Designing a minibinder against 7,8-dihydroneopterin aldolase

How does a small protein hold on to the exposed edge of a beta strand? Backbone groups there need hydrogen-bond partners, while the greasy and charged side chains nearby each need suitable neighbours. That is the problem posed by this site on 7,8-dihydroneopterin aldolase from Alphaproteobacteria. Every structure and outcome here is computed, with no experiment behind it.

Target sequence: MTSYIPDAARGLRRVFVRDLTVQARLGVYPREEAAPQRVVIGIELLVADDAAPAGVGPDRLERVVDYAAVAERARSVATNGHTRLAETLAERIAVACLEDPRVESARVTVEKPDIMPHVGAVGVSVERRRA

Starting binder, 65 residues: DKIETLEISINEKGNRVALLRSEIGIFEVELDKDGNAKRLIVDSGTEQLDYLEKIIAKAREVLSQ

Co-folded model of the target and the binder:
Amino acid sequence: MTSYIPDAARGLRRVFVRDLTVQARLGVYPREEAAPQRVVIGIELLVADDAAPAGVGPDRLERVVDYAAVAERARSVATNGHTRLAETLAERIAVACLEDPRVESARVTVEKPDIMPHVGAVGVSVERRRA
Amino acid sequence: DKIETLEISINEKGNRVALLRSEIGIFEVELDKDGNAKRLIVDSGTEQLDYLEKIIAKAREVLSQ
């Protein structure tokens, strides 16, 4: 599947956070309800940047979507209590990313690397676009 | 349960990937060169690990052809 494609002429950039690993309470199985598990989160954003068509633009943090802030927000959502469905966690993170009006769409993957002993990871992927 | 192959590809790691569809949903299965399941992404909806084992088995079958 093609990743989000930046297009400077259209003022679009791709911002991502790859392999964000947290200990989160996630899932419906008894052992998942009993303790946190290792959860791996991937985030890809397609982001508007009005300055991009005209050139490089100002070298200022306020101009761009801060990927460190994105990662910290996702960690906060994932560790805020118990979430039952991986899809719900992924959707909550995508919705949180869309709170920044510069974000045109968000794709979020939530993986459980320890849920099936002989499988590297099982997870879900969701995408939300700005209406 | 009928499991249909939608797509077969090789990802950037060199691992084989099958995109499968069943009555329950869509499944992306990644196998390494030895047939070990590295990653299974589901299109929401199933917590049934027994069913996911069937999906992995189908992926091994179609990717071995």

At the start, the binder's fourth strand pairs with target residues G120 to G123, and its helix lies against target M116 and H118. Each candidate is made from, and compared with, the best design so far, called the template. Changes always refer to binder residues.

Problem: Is the target predicted to be held more firmly with Q48->D, in the loop before the helix?

Solution: No, about as firmly, so the template stays. Either side chain only grazes target Y29, which suggests little depends on it. Elsewhere, binder L49 gains contact with target I115, and binder K38 loses its backbone hydrogen bond to target G120.

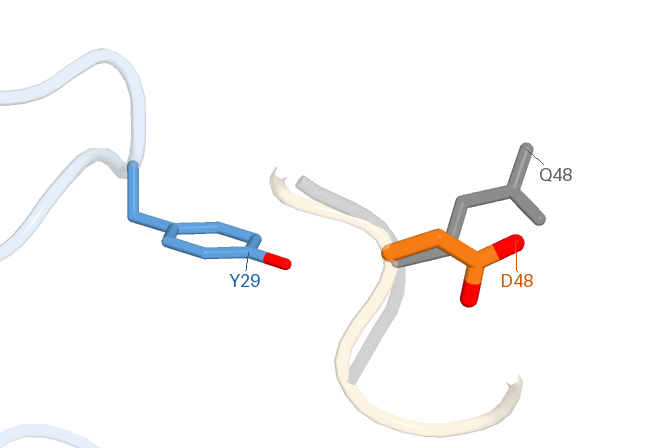
Q48->D beside target Y29, with the old side chain gray, the new one orange and target residues blue. Only one of the repeated predictions is pictured each time, with dashes for its possible hydrogen bonds; only those that persist from model to model count as bonds in the text.

Problem: True or false: with I41->L in the strand, and L49->Y and E53->M in the helix, predicted binding weakens.

Solution: True, and the candidate is dropped. Position 41 shifts from target G123, V124 and S125 to T109, E111 and G123. The tyrosine keeps target M116 but loses Y29. The methionine also keeps M116, but gives up glutamate's packing and hydrogen bond with target H118. No single change can be blamed.

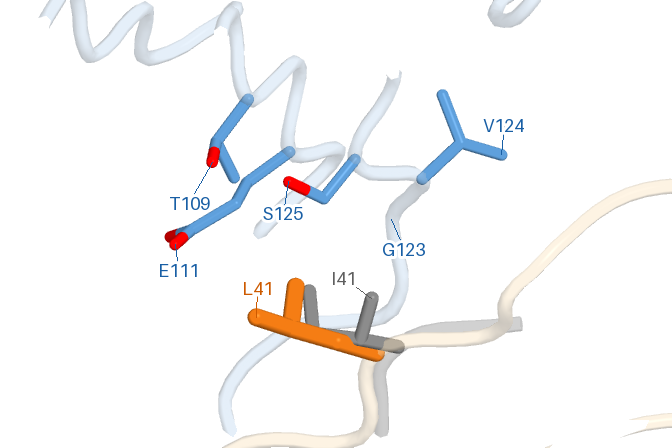
I41->L with target T109, E111, G123, V124 and S125.

Problem: Categorise the strand changes K38->R, R39->Q and I41->L, taken together: is predicted affinity enhanced, reduced or unchanged?

Solution: Roughly unchanged, so the template stands. Position 38 keeps its backbone bond to target A121 but not G120. Glutamine replaces the salt bridge to target E111 with a hydrogen bond, and leucine loses target S125. A neutral polar partner for E111 appears acceptable, at least in this combination.

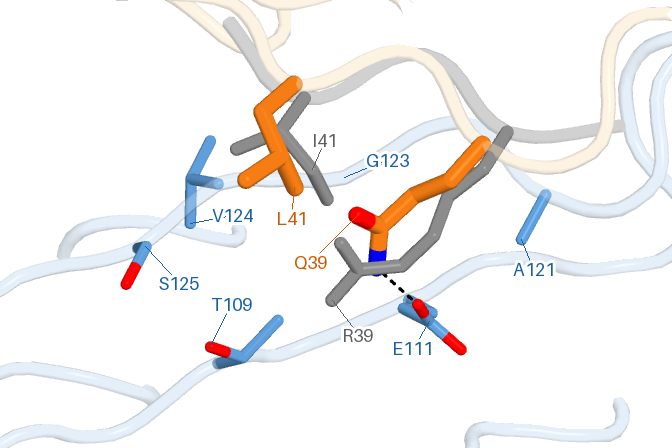
I41->L and R39->Q with target T109, E111, A121 and G123 to S125.

Problem: Does L40->Q, in the middle of the strand, impair predicted binding?

Solution: Yes, severely, and it is rejected. Leucine rests against target V122 while its backbone bonds to A121 and G123. With glutamine, no reliable bound arrangement emerges. A polar amide is probably a poor substitute in this greasy spot, where it would be hard to satisfy its hydrogen-bonding groups.

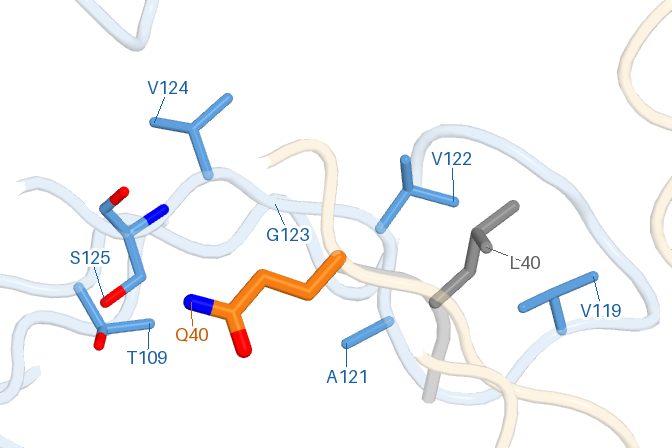
L40->Q, laid onto the earlier design's pose, with target T109, V119 and A121 to S125.

Problem: Does L49->I, in the helix, give a firmer modelled hold?

Solution: No, much the same hold, and leucine stays. Isoleucine loses target Y29 but still lies against M116, which seems to be enough on this template.

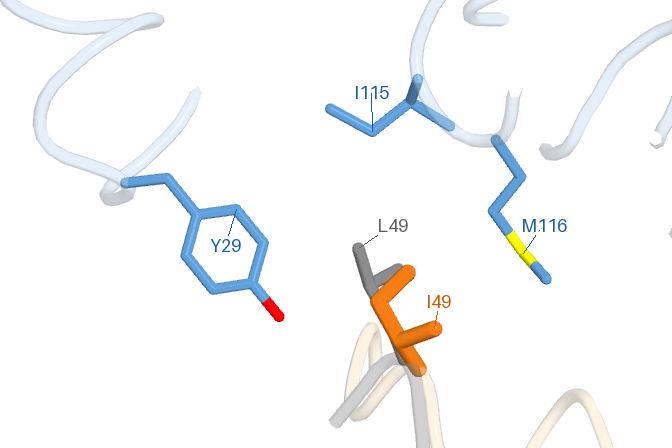
L49->I with target Y29, I115 and M116.

Problem: True or false: N36->E, in the loop before the strand, lowers predicted affinity.

Solution: False; it rises greatly, and this becomes the template. Asparagine has no steady target contact and glutamate merely brushes target H118, so local contacts do not explain the gain. The larger shift is at binder E47, which gives up a bond to target Y29 and an unfavorable closeness to target E32. It now packs against target L85 and A86 and hydrogen-bonds to the A86 backbone, while binder L52 leaves target M116. This reseating may be the benefit.

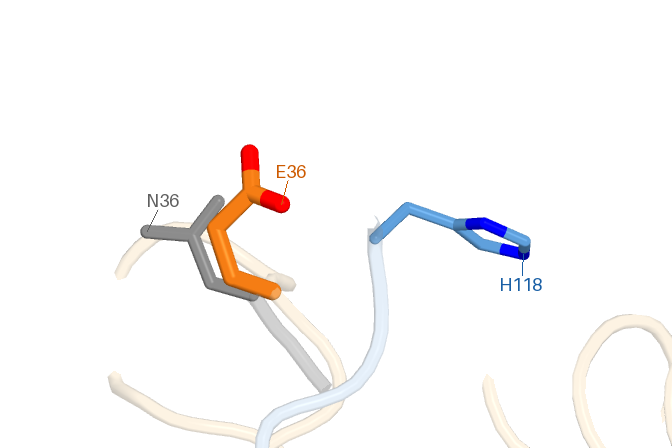
N36->E beside target H118.

Problem: Categorise the helix change L49->M by its expected effect on affinity.

Solution: Affinity-reducing, so it is not kept. On this template, leucine touches target Y29, I115 and M116, and its backbone bonds to Y29. Methionine preserves all of this except I115. A branched side chain may fill this hydrophobic patch better than a flexible, linear one.

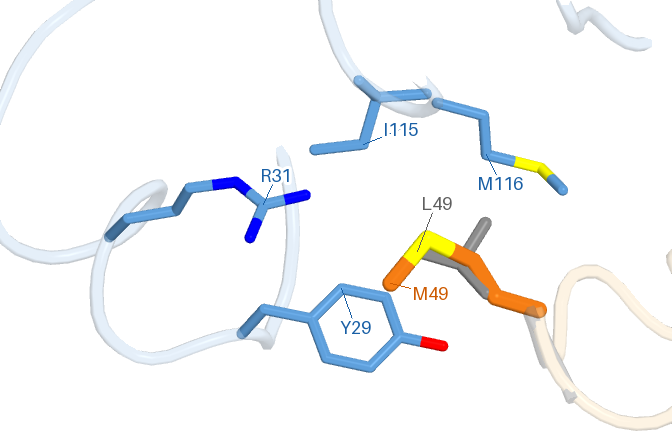
L49->M with target Y29, R31, I115 and M116.

Problem: Do E36->R in the loop, L40->N in the strand and E53->K in the helix impair modelled binding?

Solution: Yes, heavily, and the template is retained. The binder has no dependable placement. Both glutamates near target H118 turn positive, and the leucine against target V122 turns polar. The last echoes L40->Q, but the effects cannot be separated.

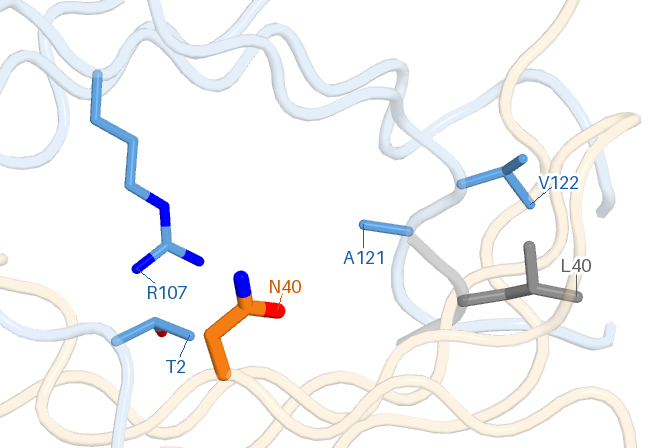
L40->N, laid onto the earlier design's pose, with target T2, R107, A121 and V122.

Problem: Would R39->M, L40->Y and I41->N, all in the strand, tighten the predicted grip?

Solution: No, it is far looser, and they are discarded. Again no trustworthy complex emerges. Methionine cannot form arginine's salt bridge with target E111, tyrosine brings a bulky ring to the V122 contact, and asparagine replaces hydrophobic packing along E111 and G123 to S125. Any of these could contribute.

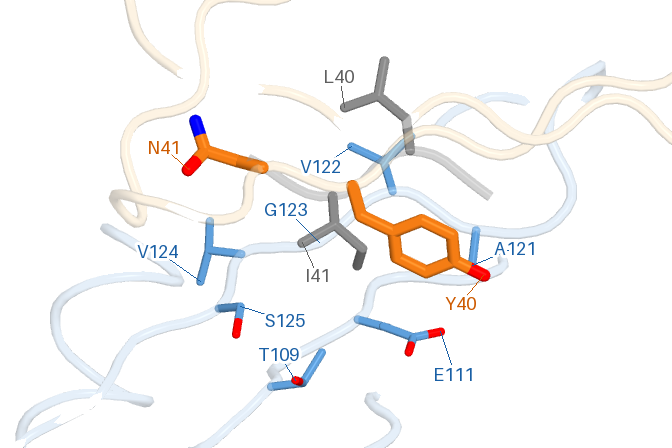
L40->Y and I41->N, laid onto the earlier design's pose, with target T109, E111 and A121 to S125.

Problem: True or false: with L40->T in the strand, the binder is expected to bind less well.

Solution: True, by a wide margin, so leucine remains. The bound position becomes uncertain, although threonine generally suits strands. As every replacement tried here is more polar and differently shaped, the likely need is for leucine's fit against target V122, or its support of the binder's own fold.

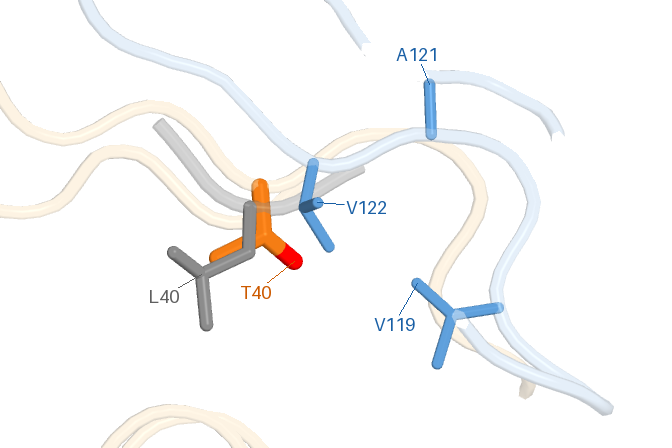
L40->T with target V119, A121 and V122.

Problem: Categorise the predicted effect of E53->S in the helix.

Solution: Strongly affinity-reducing, and it is left behind. Glutamate packs against target M116 and hydrogen-bonds to H118, whereas short serine hardly reaches M116. Binder L52 and I56 move onto M116, while binder E47 loses its packing on target L85 and A86 and its bond to the E87 backbone. The cost may lie in this wider rearrangement.

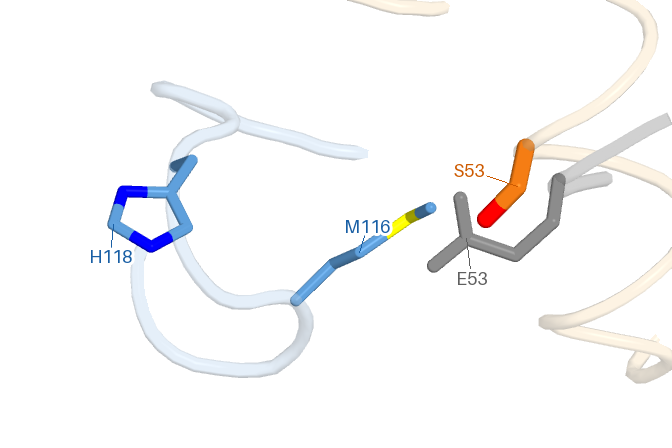
E53->S with target M116 and H118.

Problem: Does V42->I, further along the strand, impair computed binding?

Solution: No, it improves binding and enters the template. Both residues make backbone bonds to target G123 and S125 and lie against V124, which binder I41 now stops touching. Isoleucine keeps the strand-friendly branching of valine, and its extra carbon plausibly covers V124 more fully.

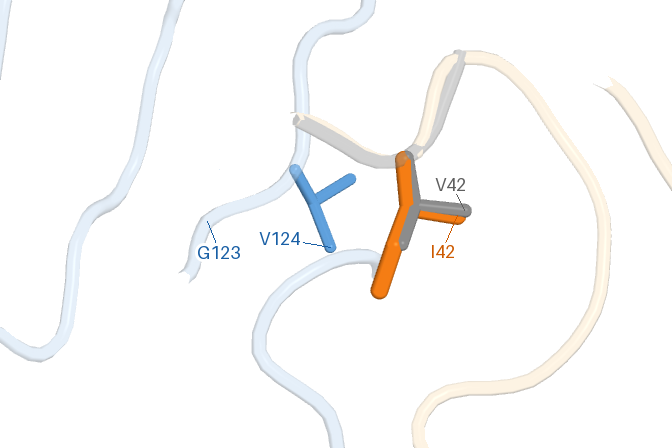
V42->I with target G123 and V124.

Problem: Is the target modelled as more firmly bound with I24->K in a loop, I26->T in the third strand and D43->H in the fourth?

Solution: Yes, more firmly, and all three are carried forward. Positions 24 and 26 have no lasting target contact before or after. Aspartate skims target M1 and S125, and histidine only S125. These contacts neither explain the improvement nor show which change supplies it.

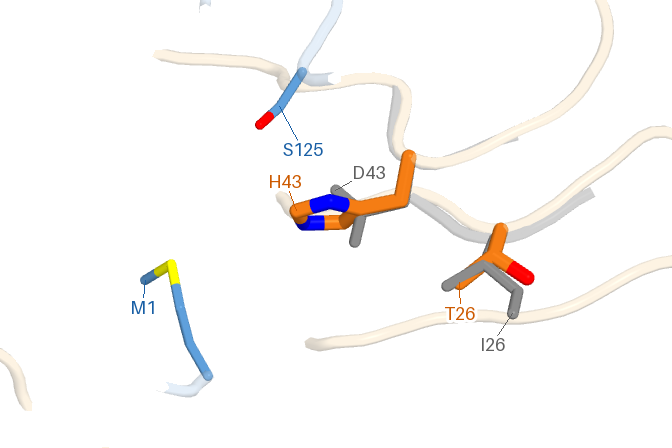
D43->H and I26->T with target M1 and S125.

Problem: True or false: E53->N, in the helix, weakens predicted binding.

Solution: False; it binds about as well, and glutamate is kept. Packing on target M116 fades to a light touch, as with serine, so that loss alone is unlikely to explain the serine result. Here the template already lacks the bond to target H118, and binder E47 keeps its contacts.

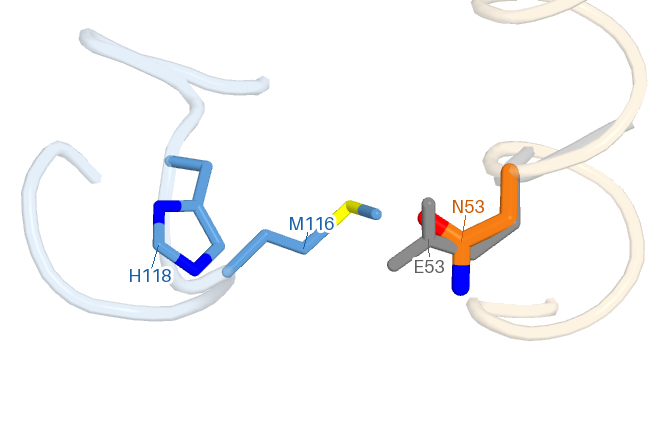
E53->N with target M116 and H118.

Problem: Categorise I41->N in the strand, with E47->L and Q48->E in the following loop, by predicted affinity.

Solution: Sharply affinity-reducing, so the template is unchanged. Asparagine trades packing on target E111, G123 and S125 for a hydrogen bond to S125. Glutamate at 47 packs on target L85, A86 and V124 and bonds to the backbone of A86 and E87; leucine has only a backbone bond to Y29. Position 48 still just grazes Y29. The losses at 41 and 47 are both plausible causes.

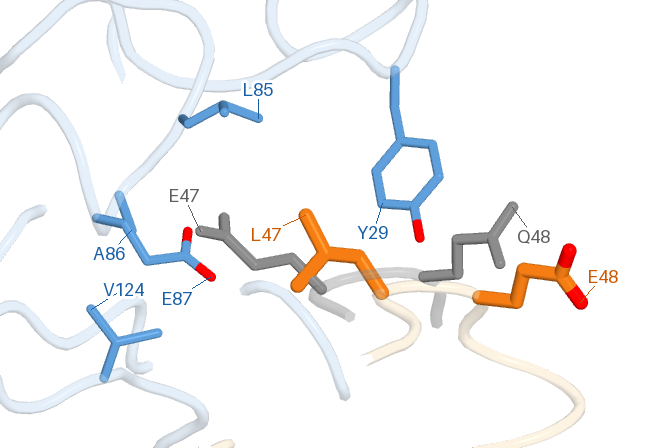
E47->L and Q48->E with target Y29, L85, A86, E87 and V124.

Problem: Do the loop changes A37->E and E47->K, with K38->G in the strand, impair predicted binding?

Solution: Yes, greatly, and none is adopted. Position 37 loses its packing on target V119 and its backbone bond to G120, though glycine at 38 keeps its backbone bonds. Lysine forms a salt bridge with target E87 but gives up glutamate's packing and hydrogen bonds. Binder I42 loses target V124 and S125, and new salt bridges from binder E12 to target R14 and R18 suggest a shifted binder. Matching charges evidently does not rescue this combination.

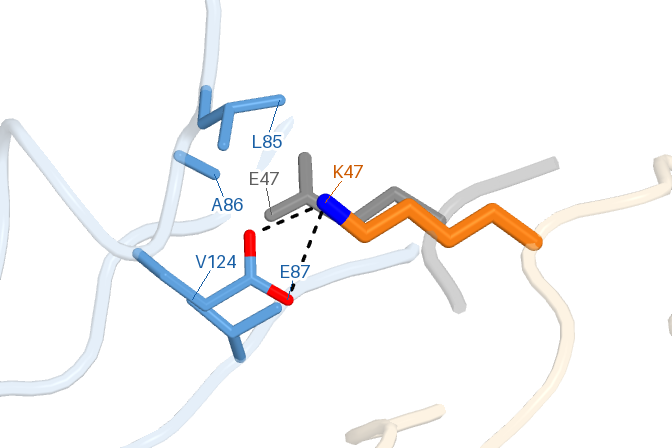
E47->K with target L85, A86, E87 and V124.

The best design overall carries I24->K, I26->T, N36->E, V42->I and D43->H. Its modelled interface is confident, and it is predicted to bind far better than the start.

Final binder: DKIETLEISINEKGNRVALLRSEKGTFEVELDKDGEAKRLIIHSGTEQLDYLEKIIAKAREVLSQ

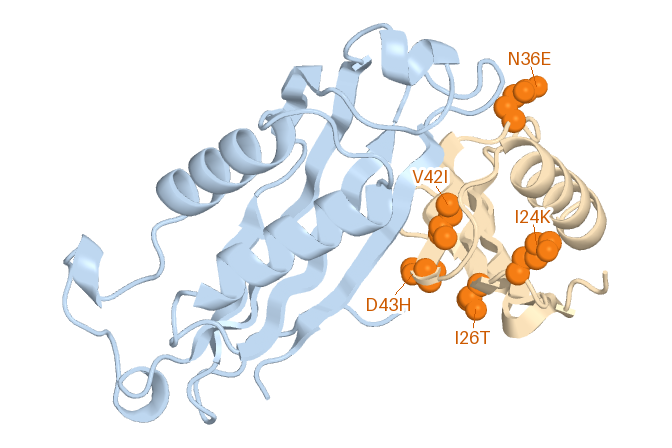
The whole final complex, target pale blue and binder pale orange, with side chains that differ from the start as orange spheres.

What does this target want? The predictions favor a binder strand, residues 37 to 42, paired with target G120 to S125. It carries leucine at 40 against V122, isoleucine at 42 against V124, a hydrophobic residue at 41, and arginine or perhaps glutamine at 39 for E111. Around the strand they favor glutamate at 36, a branched hydrophobic residue at 49 for the M116 patch, and glutamate or asparagine at 53. They also favor glutamate at 47, bonded to the backbone of target A86 and E87 despite the like charge nearby, although it is only ever replaced alongside other changes. They argue against polar residues at 40, methionine at 49, serine at 53, and combinations that pull position 47 away from target L85 and A86.